A binder for the UPF0033 domain-containing protein from Gammaproteobacteria faces a chemically mixed site. Nonpolar side chains from two helices and a loop lie among histidines and charged groups, so covering the greasy surface also risks taking water away from polar atoms. All structures and binding outcomes here are predictions, with no experimental measurement behind them.

Target sequence: MEELDTRHLLCPMPVIKLQKRMELLTPTDRIRVRATDPGVLHDIPAWCRIHGHQVMNVVELEEEILIDVEYGGADK

Starting minibinder, 78 residues: GESMAQKERRFSRYIRAVEREVDAAARRLLGPRASEEQVQELLAEGRTILAERFFAGEPIDSPEEFKRAWIEIMRAAA

The two are predicted to dock like this:
Amino acid sequence: MEELDTRHLLCPMPVIKLQKRMELLTPTDRIRVRATDPGVLHDIPAWCRIHGHQVMNVVELEEEILIDVEYGGADK
Amino acid sequence: GESMAQKERRFSRYIRAVEREVDAAARRLLGPRASEEQVQELLAEGRTILAERFFAGEPIDSPEEFKRAWIEIMRAAA
Repeated sequence: MEELDTRHLLCPMPVIKLQKRMELLTPTDRIRVRATDPGVLHDIPAWCRIHGHQVMNVVELEEEILIDVEYGGADK
Repeated sequence: GESMAQKERRFSRYIRAVEREVDAAARRLLGPRASEEQVQELLAEGRTILAERFFAGEPIDSPEEFKRAWIEIMRAAA
């Protein structure tokens, strides 16, 4: 699973970087986003809904947030 | 020209400059029964679409244009 480091970036920059990386992915590929700005908890799910991707997991750790996204996982 | 880092900082400055007015606009669009989650969801949808347009090169050269665009997107989505 690919990993995208967006720690220390303020929203909406994590979702912008996710968008750019997703252009290189294909259906069923997964990517783990590492972030520190809590705004990703709204921005990434919103972006995924708009583009038909699925949030697979959200983990809030002491110093970072992990969000796993699957390309094209929404709306079977 | 403007570097990607400068463009990112400009986007963030615009957010900060208009976020209170846009928050009020989102609540007005959704009405008094909207939950906080619904408000945040609409704001995020608008912010995300606006970011895609801005970083793709749409010229937005003032906080007022930025605010107008964000509200326009939210209105279409609401």

Each candidate is made from, and compared with, the parent sequence, meaning the best design so far. Mutations always refer to the binder.

The first candidate is F11A+A44W. Binder Phe11, in helix 1, rests on target Pro12, and binder Ala44, in helix 2, lies against target His42. The pair is predicted to be damaging, and no reliable binding pose emerges. Tryptophan may be too large for the space that alanine occupies, although the loss of the phenyl ring could also contribute.

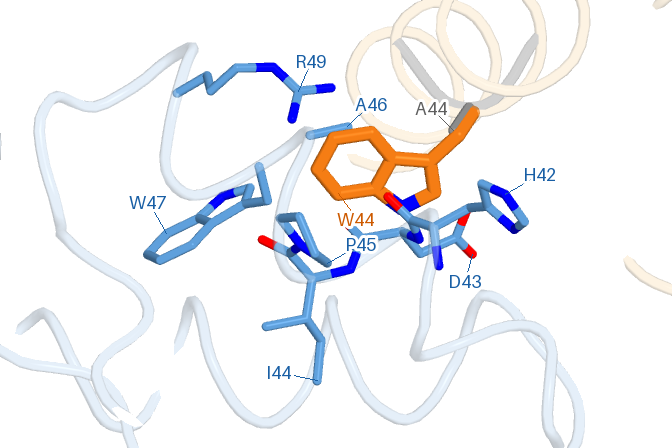
A44W laid onto the parent pose near target His42, Asp43 and Ala46, with the old side chain gray, the new one orange and target residues blue. In every panel, a dashed line is a polar contact in that particular model; the discussion ignores those that don't recur across predictions.

F11D+E41L replaces the same ring on target Pro12, along with binder Glu41 in helix 2, which leans on target Arg49. Predicted affinity is essentially unchanged, and the parent sequence stays. Neither new residue keeps a steady contact, and the binder sits differently. The original contacts may be dispensable, but the shifted pose makes that uncertain.

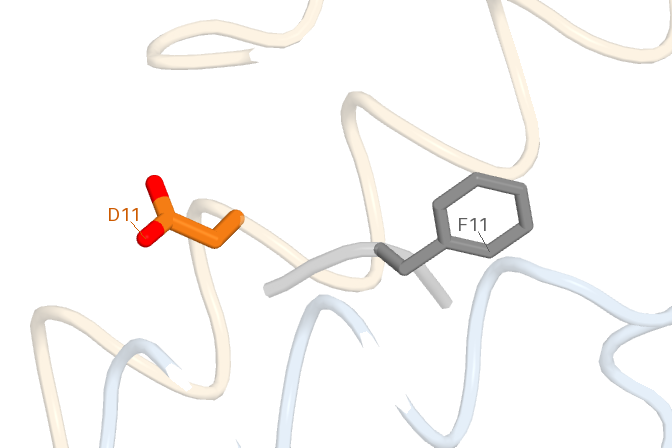
F11D, with the old binder laid onto the new pose and no target residue near enough to draw.

In E8M+R47A, binder Glu8 of helix 1 starts out against target Met13, and binder Arg47 of helix 2 in a salt bridge with target Asp43. This candidate is expected to be a weaker binder. It cannot be placed with confidence, plausibly because alanine leaves the target carboxylate without a countercharge.

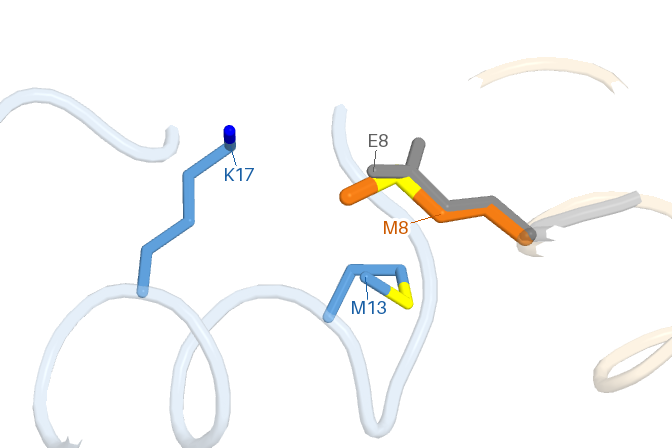
E8M laid onto the parent pose, beside target Met13 and Lys17.

E45N+R47S puts neutral polar groups in place of binder Glu45, which touches target Ile50, and the arginine paired with target Asp43. Predicted affinity decreases, and the binding geometry is unresolved. Serine can form hydrogen bonds, but probably lacks the reach and charge to stand in for arginine.

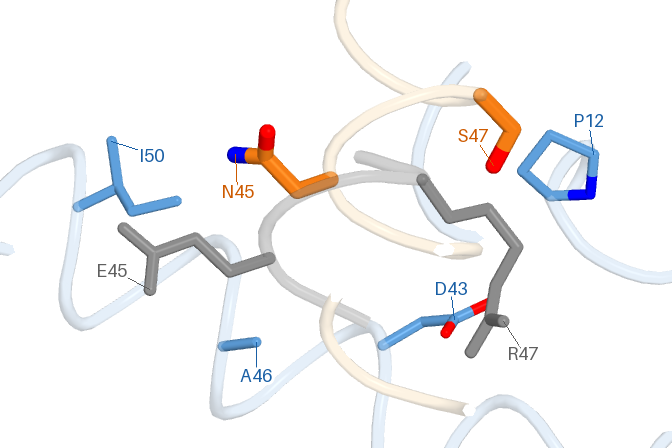
R47S and E45N with target Pro12, Asp43, Ala46 and Ile50.

R47L+A51G changes that salt-bridging arginine together with binder Ala51, whose methyl group meets target Pro12 and Ile16. The combination is predicted to be damaging, with no dependable pose. Leucine cannot pair with a carboxylate, while glycine removes packing surface and tends to loosen helices, so either could be responsible.

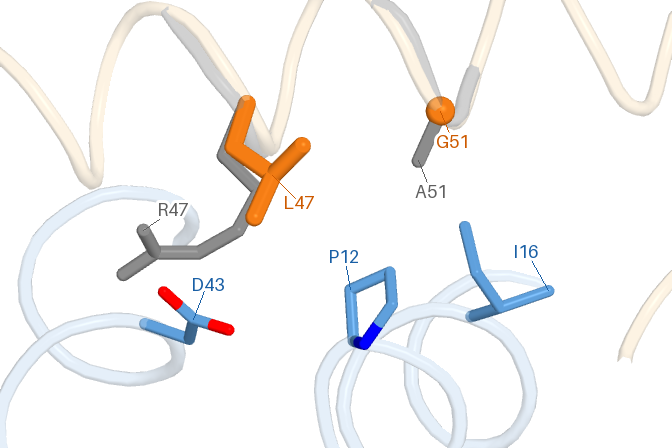
R47L and A51G laid onto the parent pose, near target Pro12, Ile16 and Asp43.

E41K+E52A reverses the charge next to target Arg49 and shortens binder Glu52, a helix 2 residue that lies against target Gln19 and hydrogen-bonds to target Trp47 and His51. A weaker binder is expected. No convincing complex forms, which could reflect the missing hydrogen bonds, repulsion between lysine and the target arginine, or both.

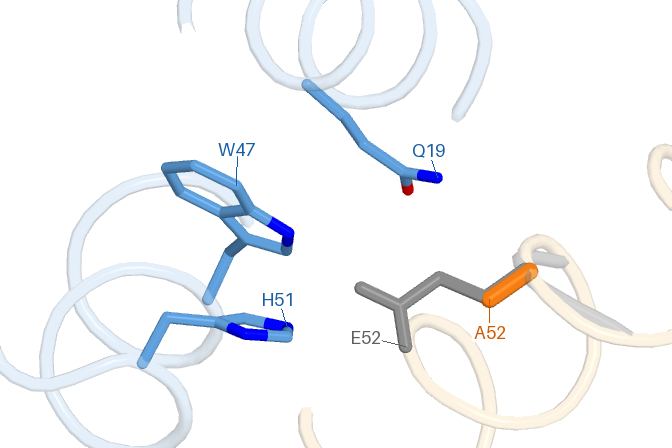
E52A laid onto the parent pose, facing target Gln19, Trp47 and His51.

A51E alone alters the alanine nestled against target Pro12 and Ile16. Predicted affinity decreases, and the binder has no well-defined placement. The likely difficulty is fitting a longer, charged side chain into a close nonpolar contact.

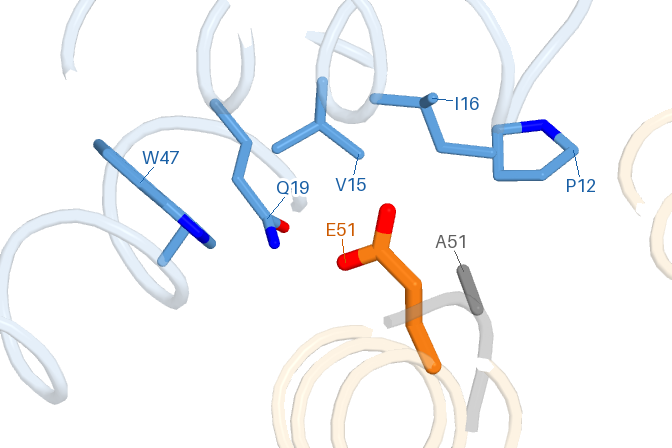
A51E among target Pro12, Val15, Ile16, Gln19 and Trp47.

T48V changes binder Thr48, which sits in helix 2 against target Trp47 and Ile50. The mutation is predicted to be highly advantageous, and this candidate becomes the parent sequence. The valine contacts target Val15, Asp43 and Trp47. It keeps threonine's branched shape but carries a methyl in place of the hydroxyl, so it probably fills this largely nonpolar spot without the cost of burying a polar group.

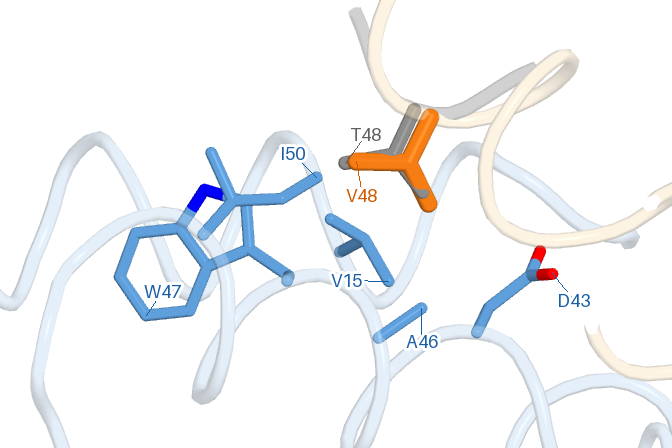
T48V with target Val15, Asp43, Trp47 and Ile50.

V48A+E52A trims both that valine and the glutamate bonded to target Trp47 and His51. Predicted affinity decreases sharply. Binder Ala48 reaches only target Trp47, and binder Ala52 merely grazes target Gln19 and His51. Helix 1 gains contacts, including a salt bridge from binder Glu8 to target Lys17, while helix 2 loses packing on target Pro12 and Met13. The gains apparently cannot replace the lost nonpolar bulk and hydrogen bonds.

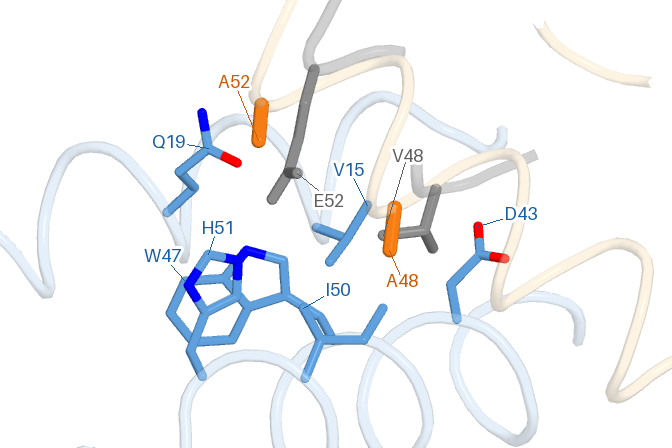
V48A and E52A with target Val15, Gln19, Asp43, Trp47 and His51.

E37L+A44I alters two helix 2 neighbours of target His42: binder Glu37 hydrogen-bonds to it, and binder Ala44 fits against it and target Asp43. The candidate is expected to be a much weaker binder, and no trustworthy pose is found. Leucine cannot make the hydrogen bond, and isoleucine, like tryptophan earlier, may crowd position 44.

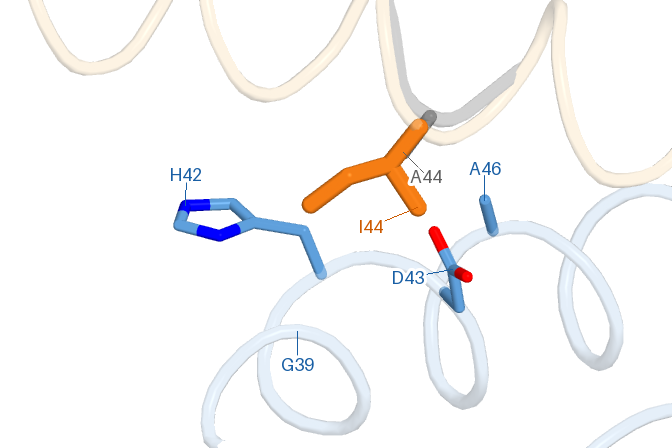
A44I laid onto the parent pose, near target Gly39, His42, Asp43 and Ala46.

V48M+F55H exchanges the valine on target Val15, Asp43 and Trp47, and also binder Phe55, which covers target Met13 and Ile16 from helix 2. These mutations are predicted to be damaging. Methionine retains target Val15 and Asp43 but loses the tryptophan, histidine shifts to target Pro12, and binder Arg47 picks up target Cys11. A flexible chain and a smaller, more polar ring seem to match these nonpolar surfaces less well.

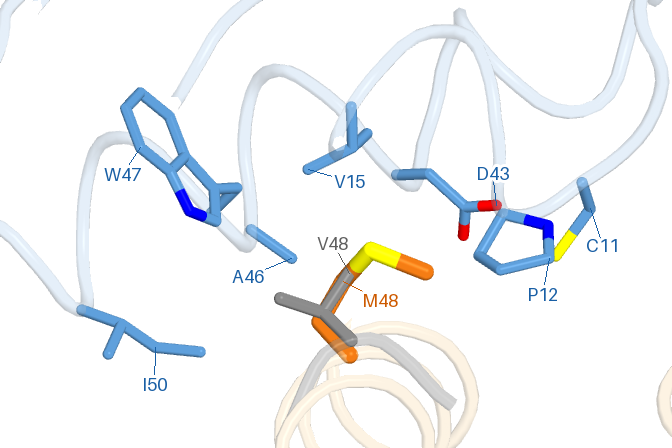
V48M surrounded by target Pro12, Val15, Asp43 and Trp47.

S12L+E41S involves binder Ser12 in helix 1, which has no steady partner, and binder Glu41, now just brushing target His42. Predicted affinity increases, and both mutations are carried forward. Binder Leu12 settles on target Leu10, binder Ser41 skims target His42 and Arg49, and binder Arg47 gains packing against target Pro12. The leucine pairing plausibly extends the hydrophobic interface, though its effect is not separated from the serine's.

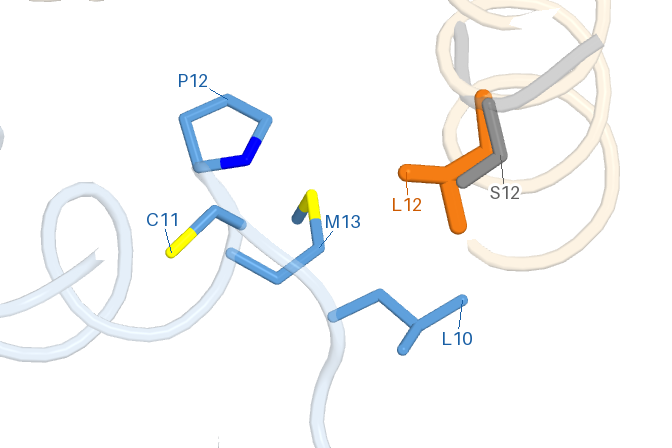
S12L beside target Leu10, Cys11, Pro12 and Met13.

I15L+I49T replaces binder Ile15, in glancing contact with target Cys11 and Pro12 from helix 1, and binder Ile49, which rests on target Ile50 from helix 2. The result is expected to be a stronger binder and becomes the parent sequence. Leucine makes the same faint contacts, and threonine only brushes target Ile50. The contacts do not explain the gain.

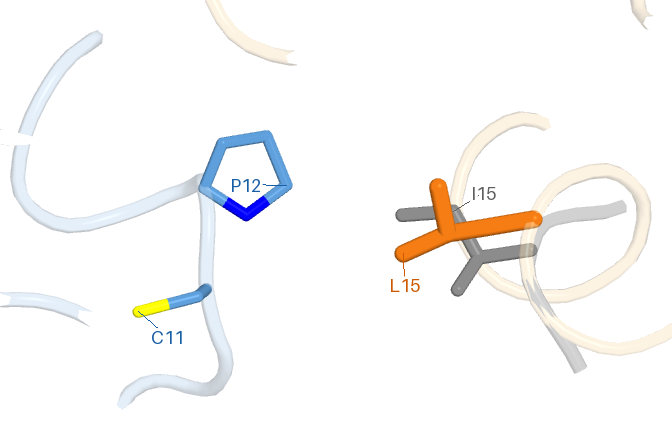
I15L next to target Cys11 and Pro12.

L15Q+E45I changes that leucine at the edge of target Cys11 and Pro12, plus binder Glu45, which lightly touches target Ala46 and Ile50. The pair is predicted to be advantageous and is kept. Binder Gln15 hydrogen-bonds to the backbone of target Cys11, while binder Ile45 stays loosely beside target Ala46, Arg49 and Ile50. An amide may suit the loop because loop backbones often have unpaired polar groups.

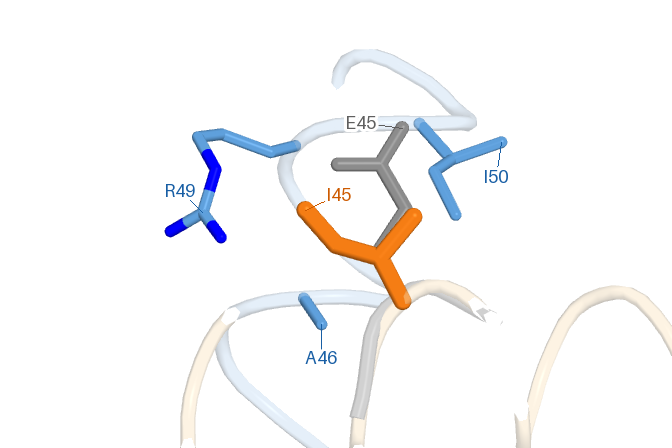
E45I alongside target Ala46, Arg49 and Ile50.

In S41Q+R47I, the outgoing serine grazes target His42, and the arginine lies on target Pro12 while pairing with target Asp43. A large decrease in predicted affinity follows. Glutamine remains marginal, and isoleucine keeps the proline contact without the salt bridge; binder Ala51 also loses its packing on that proline. As in the earlier candidates lacking this arginine, the missing charge pair is a likely cause.

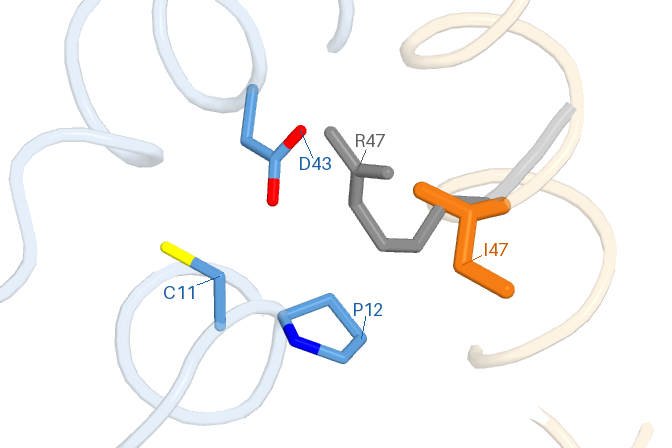
R47I with target Cys11, Pro12 and Asp43.

Q40M+A77L substitutes binder Gln40, which lies against target His42 from helix 2, and binder Ala77, in helix 3 with no stable target contact. This candidate is expected to be a weaker binder. Methionine still meets the histidine and leucine finds no partner, so the contacts offer no clear reason.

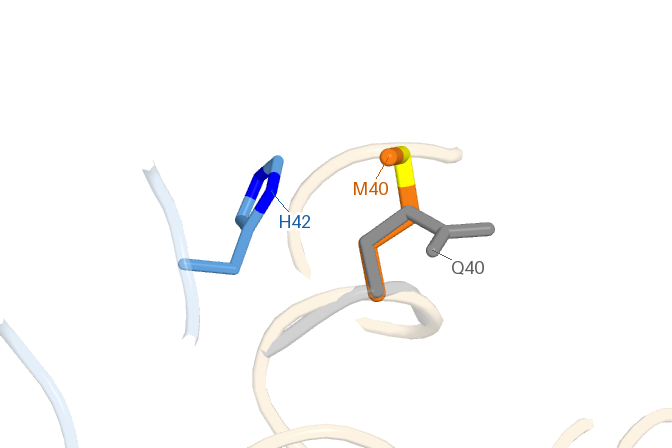
Q40M beside target His42.

Q6E+I45E changes binder Gln6, a helix 1 residue without a steady contact, and the isoleucine skimming target Ala46, Arg49 and Ile50. The mutations are predicted to be tolerated, with no clear gain, and the parent sequence is retained. Binder Glu6 stays unpaired, binder Glu45 forms a salt bridge with target Arg49, and binder Phe11 loses contact with target Met13. An exposed charge pair may add little in competition with water. The result also hints that binder Gln15 mattered more than Ile45 in their shared gain.

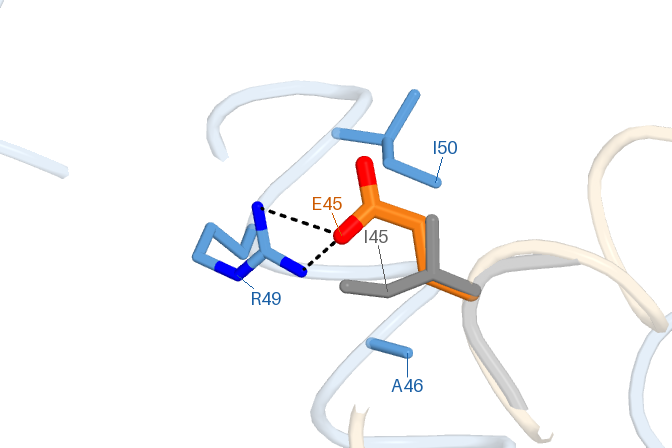
I45E near target Ala46, Arg49 and Ile50.

The best design overall carries S12L+I15Q+E41S+E45I+T48V+I49T relative to the start. It is expected to be a much stronger binder, and its interface is modelled with confidence.

Final sequence: GESMAQKERRFLRYQRAVEREVDAAARRLLGPRASEEQVQSLLAIGRVTLAERFFAGEPIDSPEEFKRAWIEIMRAAA

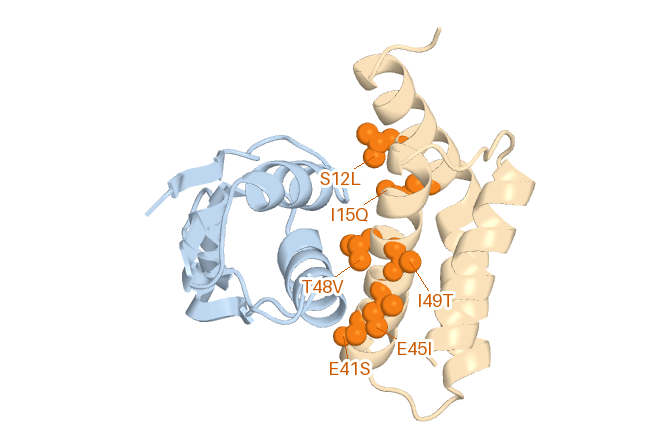
The whole final complex, with the target pale blue, the binder pale orange and side chains that differ from the start as orange spheres.

The predictions favor an interface built on binder helix 2, with a compact, branched, nonpolar residue at position 48 against target Val15 and Trp47, and a small alanine at 51 against target Pro12 and Ile16. Single mutations support both choices. Paired mutations point, less directly, to arginine at binder position 47 for target Asp43, glutamate at 52 for target Trp47 and His51, and phenylalanine at 55 for target Met13 and Ile16. Around target His42, they favor keeping binder Ala44 small and binder Glu37 and Gln40 polar.

On helix 1, the preferred design adds leucine at 12 for target Leu10 and glutamine at 15 for the backbone of target Cys11. Binder positions 41, 45 and 49 appear more permissive. The predictions argue against bulk at 44, glutamate at 51, a polar, shorter or longer residue at 48, and giving up the salt bridge at 47 or the hydrogen bonds at 52.